The target is a bacterial UDP-2-acetamido-2,6-dideoxy-beta-L-talose 4-dehydrogenase.

Target sequence: MYSTYLSYLPSTDFSYPLLMNVDDRGSFTEFIKTPDRGQVSVNISKPGITKGNHWHHTKNEKFLVVSGKGVIRFRHVNDDEIIEYYVSGDKLEVVDIPVGYTHNIENLGDTDMVTIMWVNEMFDPNQPDTYFLEV

Starting antibody Fv, with its heavy chain (HC) and light chain (LC) each numbered sequentially: VH: QVQLKESGPGLVAPSQSLSITCTVSGFSLSDHNVNWVRQPPEKGLEWLGMIYAGGGTRYNSALKSRLSITKDNSKSQVFLKMNSLQTDDTARYYCAMGLGLDAFAYWGQGTLVTVSA VL: NIMMTQSPSSLAVSAGEKVTMSCKSSQSLQTNNPWAILLAWYQQKPGQSPKLLIYWASNRASGVPDRFTGSGSGTDFTLTINSVQTEDLAVYYCHQFRRLSTFGGGTKLEIK

This is the structural model for those sequences.
Amino acid sequence: MYSTYLSYLPSTDFSYPLLMNVDDRGSFTEFIKTPDRGQVSVNISKPGITKGNHWHHTKNEKFLVVSGKGVIRFRHVNDDEIIEYYVSGDKLEVVDIPVGYTHNIENLGDTDMVTIMWVNEMFDPNQPDTYFLEV
Amino acid sequence: QVQLKESGPGLVAPSQSLSITCTVSGFSLSDHNVNWVRQPPEKGLEWLGMIYAGGGTRYNSALKSRLSITKDNSKSQVFLKMNSLQTDDTARYYCAMGLGLDAFAYWGQGTLVTVSA
Amino acid sequence: NIMMTQSPSSLAVSAGEKVTMSCKSSQSLQTNNPWAILLAWYQQKPGQSPKLLIYWASNRASGVPDRFTGSGSGTDFTLTINSVQTEDLAVYYCHQFRRLSTFGGGTKLEIK
């Protein structure tokens, strides 16, 4: 098992860098990927940036803002009502993103906003499950 | 560095259409929302509508049937069109936005539109 | 739509006096989070564009003097100027952005 493998590493091998996808809007970095327990990523949004506007048939997600202030917006793909959750790193709150809801996240503050993102993702290379739709 | 500047026709006849352009700099229209607000002479502010970063629009319900907001991200321009103008549409027209605040932290200087025969 | 009512419509005070003005909304401007109260205040001096003073009901915008204070919650909001200066001659507007956007009718402040 992986835990036993780690105990045999030299102390210089206890860390590894991640591949950051950086641009002028911030960054998105995959942290943990598993075949059966989902994926965790770190999202950094610069002030005023909105990311997302996607929905999924089978993927559900969890967003956790750990630093900064923002809003997560949802609309069911078949509905006109917009649902909003205001979130901040001062009060950690998991926002569940159900299937069938297009959603986005906006940094409302004047500092970078850091969001931990989890998706249950069932890996299927033949059928990606992310569809653009403006909230 | 954020700037907005409105450009409009100045004088328009009744029953005609108004077209105003908001030219922006210091931010990307693909990332930020823009709002339109007008102010008749010696009167208060009236929100007209807005366009989201992704292109969706929202309008003042009282004016919705006469308004259209569009944009061209590559030209950094937002367009306001209003149909069936009357003399009480005479106003200074502003574009405005909030960089991360949702309140309007940045305003253009406004452009005066006079509706007169 | 959310209606916004400001009072008084105008007032005049001497420099150095304390001023309060009221803004009331027809529906609550609260969200799920206490810091996010979707109400702003603007100052418009004669011949100028509006200038943001207060956002989220009580947060002072950058560069705004600390004599300007926003307070309130729910449907009742107040802008206070603790010691009015001559350059504060303006019309003051409240603005809700919880559902679409609506401005109040304004409060005109004159300096005697």

All structures and binding effects described here come from computation, not from measurement.

The first mutant changes HC glycine 100 to leucine and HC aspartate 102 to isoleucine. Predicted binding is much weaker, so the starting design remains the parent. There, HC Gly100 grazes target Gly48 and Asn107 through Gly109, while HC Asp102 forms a salt bridge with target Arg73. The mutant cannot be placed reliably; crowding at position 100, loss of the charge pair, or both may be responsible.

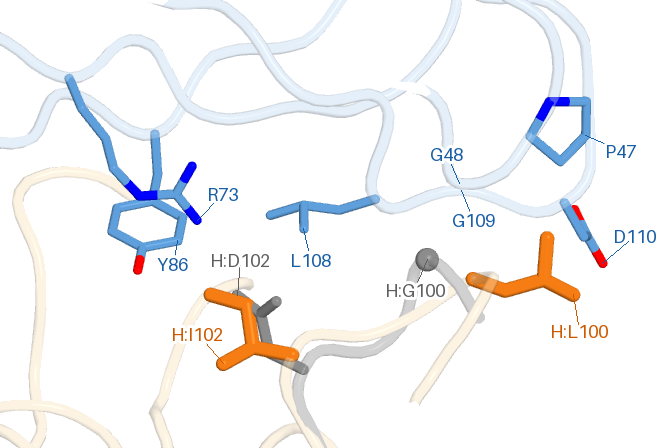
HC glycine 100 to leucine and aspartate 102 to isoleucine, with old side chains gray, new ones orange, and target residues, including Gly48, Arg73 and Leu108, blue. In every panel, a dashed line is a polar contact in that particular model; some don't hold up in repeat predictions, and the text doesn't count them.

Changing HC aspartate 31 to tyrosine and LC tryptophan 35 to arginine makes predicted binding far weaker, and neither is kept. In the parent, HC Asp31 pairs with target Arg25 and touches Ile49, while LC Trp35 lies against target Lys69, Tyr86 and Ser88. No dependable complex emerges, but tyrosine cannot preserve the salt bridge, and arginine would bring a positive charge near target Lys69.

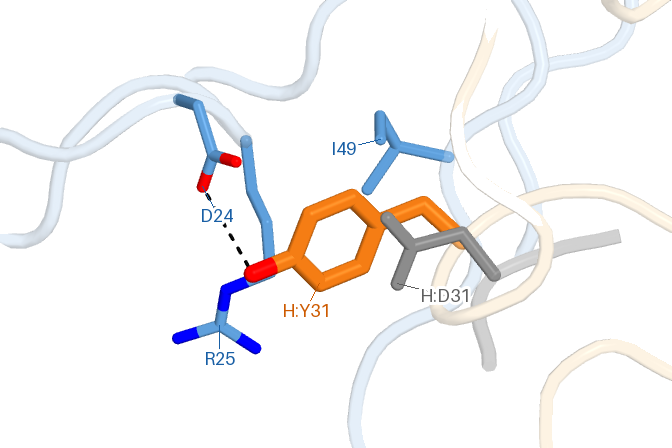
HC aspartate 31 to tyrosine, beside target Asp24, Arg25 and Ile49.

With HC histidine 32 to asparagine and HC glycine 100 to valine, predicted binding is much weaker, and the parent stands. HC His32 normally rests on target Gly48 and hydrogen-bonds to its backbone. The shorter asparagine may not reach, and branched valine may not fit where glycine did, although the mutant's placement is too uncertain to tell.

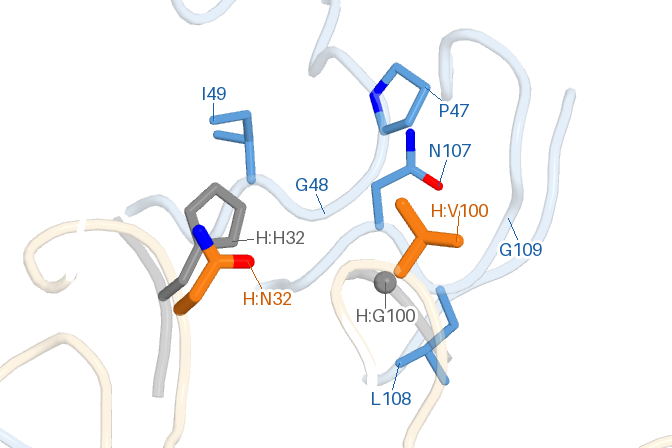
HC histidine 32 to asparagine and glycine 100 to valine, near target Pro47, Gly48 and Leu108.

The next mutant combines HC aspartate 102 to glutamine with LC asparagine 32 to tryptophan. Its predicted binding is far weaker, and it is dropped. Neutral glutamine cannot form the salt bridge to target Arg73. LC Asn32 sits against target Tyr85 and hydrogen-bonds to the Tyr86 backbone, an arrangement a large indole might disrupt. Without a credible bound model, both explanations remain tentative.

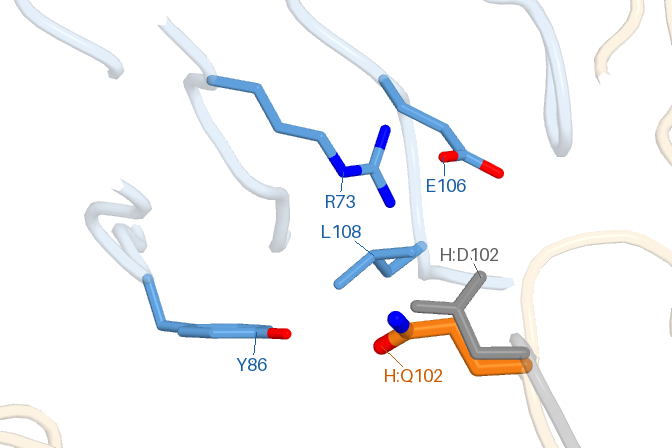
HC aspartate 102 to glutamine, among target Arg73, Tyr86, Glu106 and Leu108.

Mutating LC proline 34 to glutamate leaves predicted binding about the same. Proline has no persistent target contact, and glutamate only brushes target Lys91. Opposite charges that meet so loosely probably contribute little, and the parent keeps its proline.

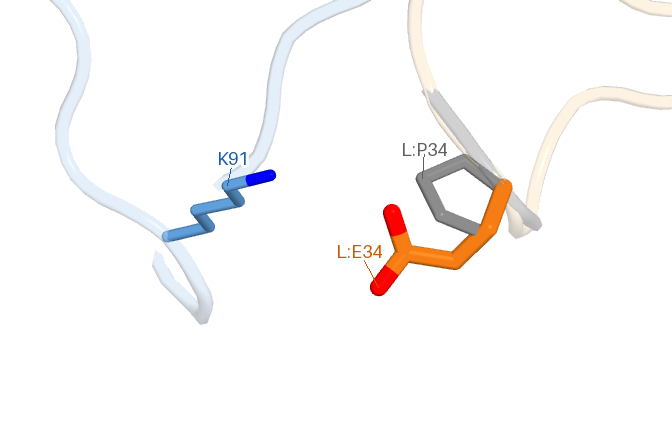
LC proline 34 to glutamate, near target Lys91.

After HC leucine 101 to serine, predicted binding is essentially unchanged. A glancing contact with target Leu108 becomes a hydrogen bond between backbones, and HC Leu99 gains a similar bond to target Gly48. These bonds bring no evident benefit, perhaps because they replace bonds to water. The mutation is not retained.

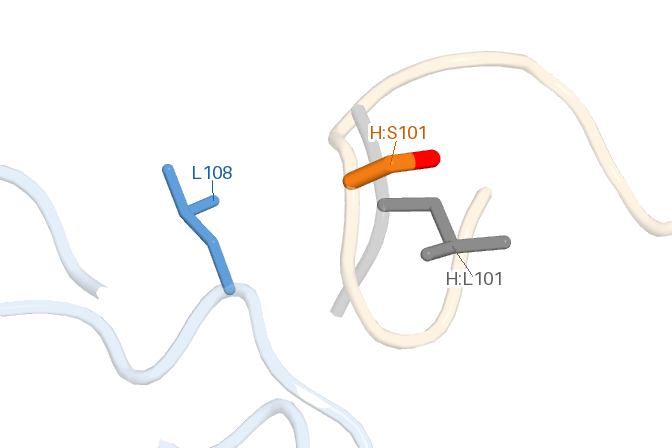
HC leucine 101 to serine, beside target Leu108.

Pairing HC glycine 100 to tyrosine with LC tryptophan 35 to glutamine gives much weaker predicted binding, so the parent stays. The mutant has no trustworthy bound arrangement. Tyrosine may be too large for the space by target Gly48 and Leu108, while glutamine lacks the broad ring that covered target Lys69 and Tyr86. Either change could account for the loss.

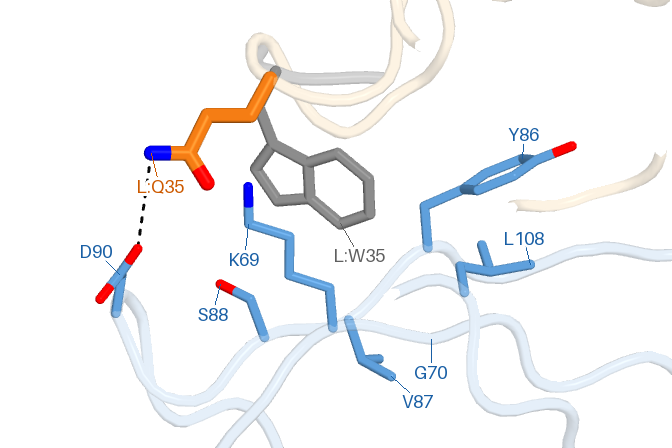
LC tryptophan 35 to glutamine, near target Lys69, Tyr86 and Ser88.

The next mutations are HC aspartate 31 to asparagine and HC asparagine 33 to lysine. Predicted binding is stronger, and this mutant becomes the parent. HC Asn31 gives up the salt bridge to target Arg25 but still touches Arg25 and Ile49, and it hydrogen-bonds to Asp24. HC position 33, previously without a stable contact, now forms a salt bridge with target Glu106, despite the like charge of nearby Arg73.

Elsewhere, LC Asn32 gains contact with target Tyr86, and HC Gly56 loses its backbone hydrogen bond to target Glu134. The new polar pairings plausibly outweigh the losses, but neither mutation can be credited alone.

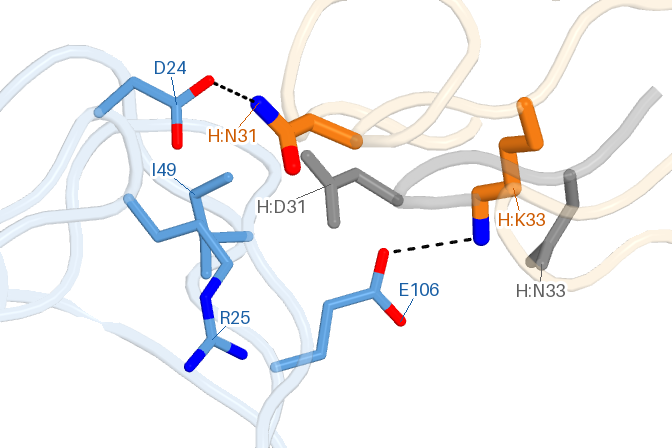
HC aspartate 31 to asparagine and asparagine 33 to lysine, with target Asp24, Arg25, Ile49 and Glu106.

On this parent, LC tryptophan 35 to tyrosine and LC leucine 38 to arginine make predicted binding far weaker, and both are discarded. The original residues both press against target Tyr86, with the tryptophan also spanning Lys69, Val87 and Ser88. The mutant's geometry is unresolved, but a smaller ring and a new charge may spoil this largely nonpolar packing.

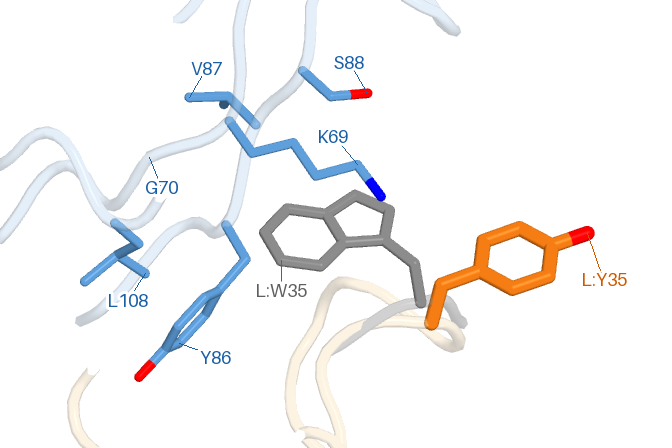
LC tryptophan 35 to tyrosine, overlaid on the parent's pose near target Lys69, Tyr86, Val87 and Ser88.

Changing HC glycine 54 to valine yields stronger predicted binding and is carried forward. Glycine made no lasting contact, whereas valine rests against target Glu134. A backbone hydrogen bond also appears between HC Leu101 and target Leu108. Valine probably fills unused space, since even a charged residue such as glutamate offers carbon atoms for packing.

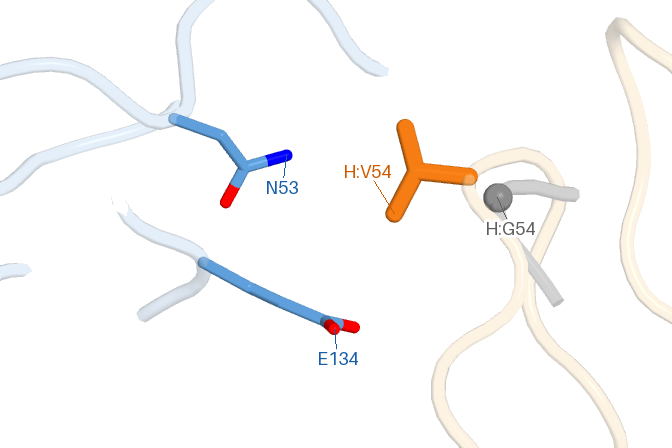
HC glycine 54 to valine, beside target Asn53 and Glu134.

With HC tyrosine 52 to arginine and HC glycine 100 to serine, predicted binding is stronger, giving a new parent. Tyrosine only skimmed target Glu134, but arginine forms a salt bridge with it. HC Ser100 replaces glycine's faint contacts with packing against target Pro47 and Leu108 and a hydrogen bond to the Gly109 backbone. Serine appears small enough to fit while adding a polar group, though this pair does not separate the two contributions.

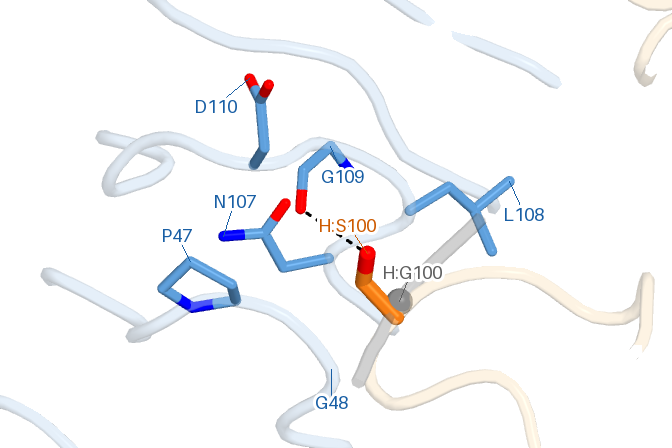
HC glycine 100 to serine, among target Pro47, Leu108 and Gly109.

Mutating HC histidine 32 to tyrosine and HC serine 100 to glycine leads to weaker predicted binding, and the parent is kept. HC Tyr32 preserves the contact with target Gly48, adds Ile49 and hydrogen-bonds to the Pro47 backbone. HC Gly100, however, loses serine's packing and its bond to target Gly109. The contacts suggest that removing serine costs more than tyrosine returns.

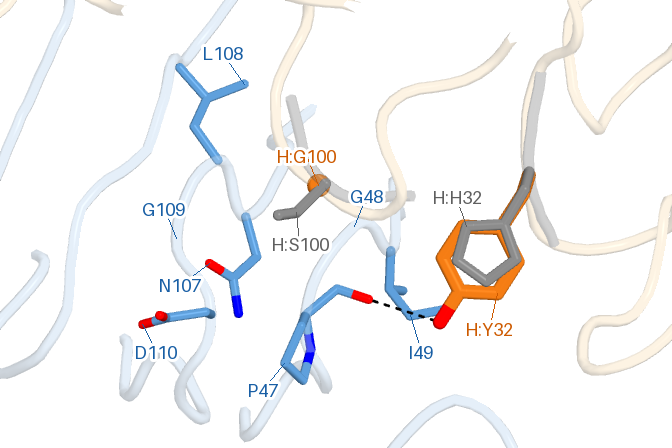
HC histidine 32 to tyrosine and serine 100 to glycine, near target Pro47, Gly48, Ile49 and Gly109.

When HC histidine 32 to tyrosine accompanies HC aspartate 102 to glutamate, predicted binding holds about level. Tyrosine again reaches the target Pro47 backbone. The longer glutamate maintains the salt bridge with target Arg73, hydrogen-bonds to Tyr86 and lies against Tyr86 and Leu108. The contacts do not explain the lack of gain, and neither mutation is adopted.

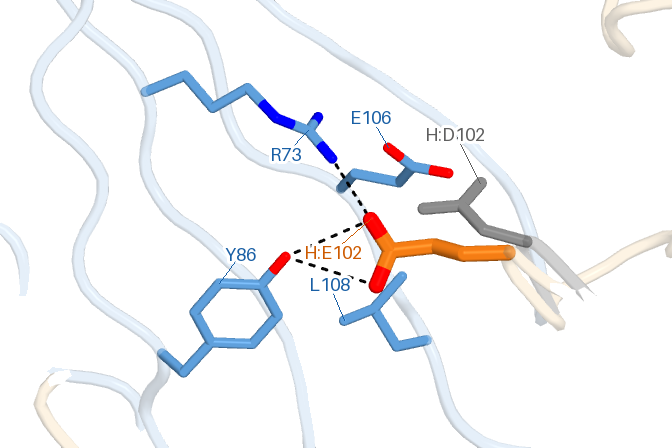
HC aspartate 102 to glutamate, with target Arg73, Tyr86, Glu106 and Leu108.

Combining HC arginine 52 to leucine with HC alanine 53 to serine leaves predicted binding similar, so the parent remains. Leucine hardly reaches target Glu134, but HC Arg58 takes over the salt bridge, which may compensate. The HC Gly56 bond to target Glu134, present again in the parent, is lost. HC Ser53 just grazes target Thr50, where alanine had no regular partner.

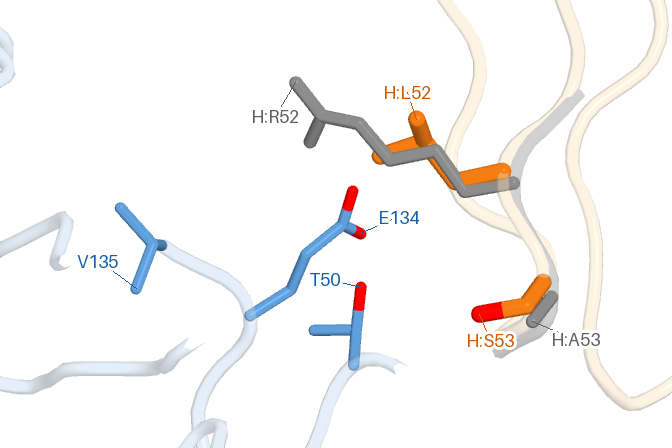
HC arginine 52 to leucine and alanine 53 to serine, near target Thr50, Glu134 and Val135.

Another mutant carries HC histidine 32 to asparagine and HC serine 100 to methionine. Predicted binding is much weaker, and it is set aside. HC Asn32 loses histidine's contact with target Gly48. Methionine touches target Pro47, Gly109 and Asp110 but gives up the Leu108 packing and the Gly109 hydrogen bond. Both mutations may contribute, and the result fits a preference for small residues at HC position 100.

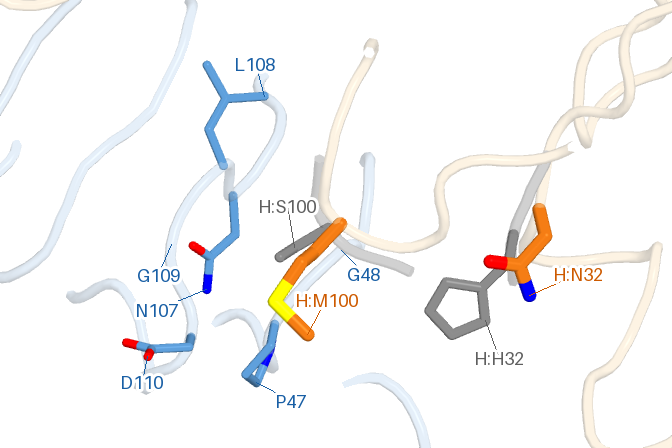
HC histidine 32 to asparagine and serine 100 to methionine, among target Pro47, Gly48, Gly109 and Asp110.

Made alone, HC arginine 52 to leucine leaves predicted binding about the same and is not kept. The salt bridge to target Glu134 again passes to HC Arg58, and the HC Gly56 bond disappears. Arginine at HC position 52 therefore seems dispensable, which hints, without proving, that HC Ser100 supplied much of their joint gain.

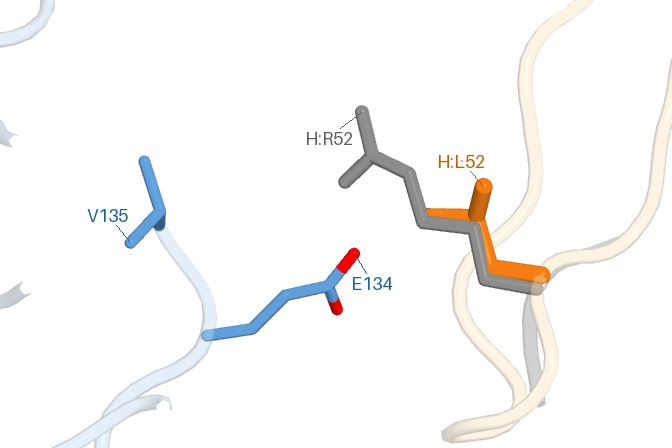
HC arginine 52 to leucine, beside target Glu134 and Val135.

The best design carries HC Asn31, Lys33, Arg52, Val54 and Ser100, with the LC unchanged. Its predicted binding is much stronger than that of the starting design, and its interface is modelled with moderate confidence.

Final sequence: VH: QVQLKESGPGLVAPSQSLSITCTVSGFSLSNHKVNWVRQPPEKGLEWLGMIRAVGGTRYNSALKSRLSITKDNSKSQVFLKMNSLQTDDTARYYCAMGLSLDAFAYWGQGTLVTVSA VL: NIMMTQSPSSLAVSAGEKVTMSCKSSQSLQTNNPWAILLAWYQQKPGQSPKLLIYWASNRASGVPDRFTGSGSGTDFTLTINSVQTEDLAVYYCHQFRRLSTFGGGTKLEIK

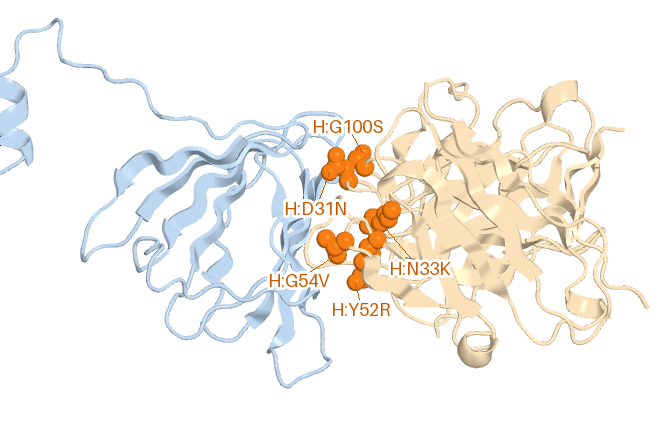
The final complex, with the target pale blue, the binder pale orange and side chains that differ from the start as orange spheres.

The predictions favor preserving the LC surface around target Tyr86. LC Asn32 and Asn33 hydrogen-bond to its backbone, LC Thr31, Trp35, Ala36 and Leu38 pack against it, and LC Trp56 covers target Lys69 and Leu108. On the HC, they favor a small hydrogen-bonding serine at 100, a ring at 32 against target Gly48, and an acid at 102 facing target Arg73. HC Asn31 and Lys33 are favored as a pair, meeting target Asp24 and Glu106. Target Glu134 is well served by a compact nonpolar side chain at HC 54 and a nearby arginine at HC 52 or 58.

The changes to avoid are bulky or branched residues at HC 100, asparagine at HC 32, loss of the charge at HC 102, and replacement of LC Trp35. Tyrosine at HC 31, tryptophan at LC 32 and arginine at LC 38 are also suspect. All these warnings come from double mutants, so individual blame is uncertain, and an added contact does not by itself guarantee stronger predicted binding.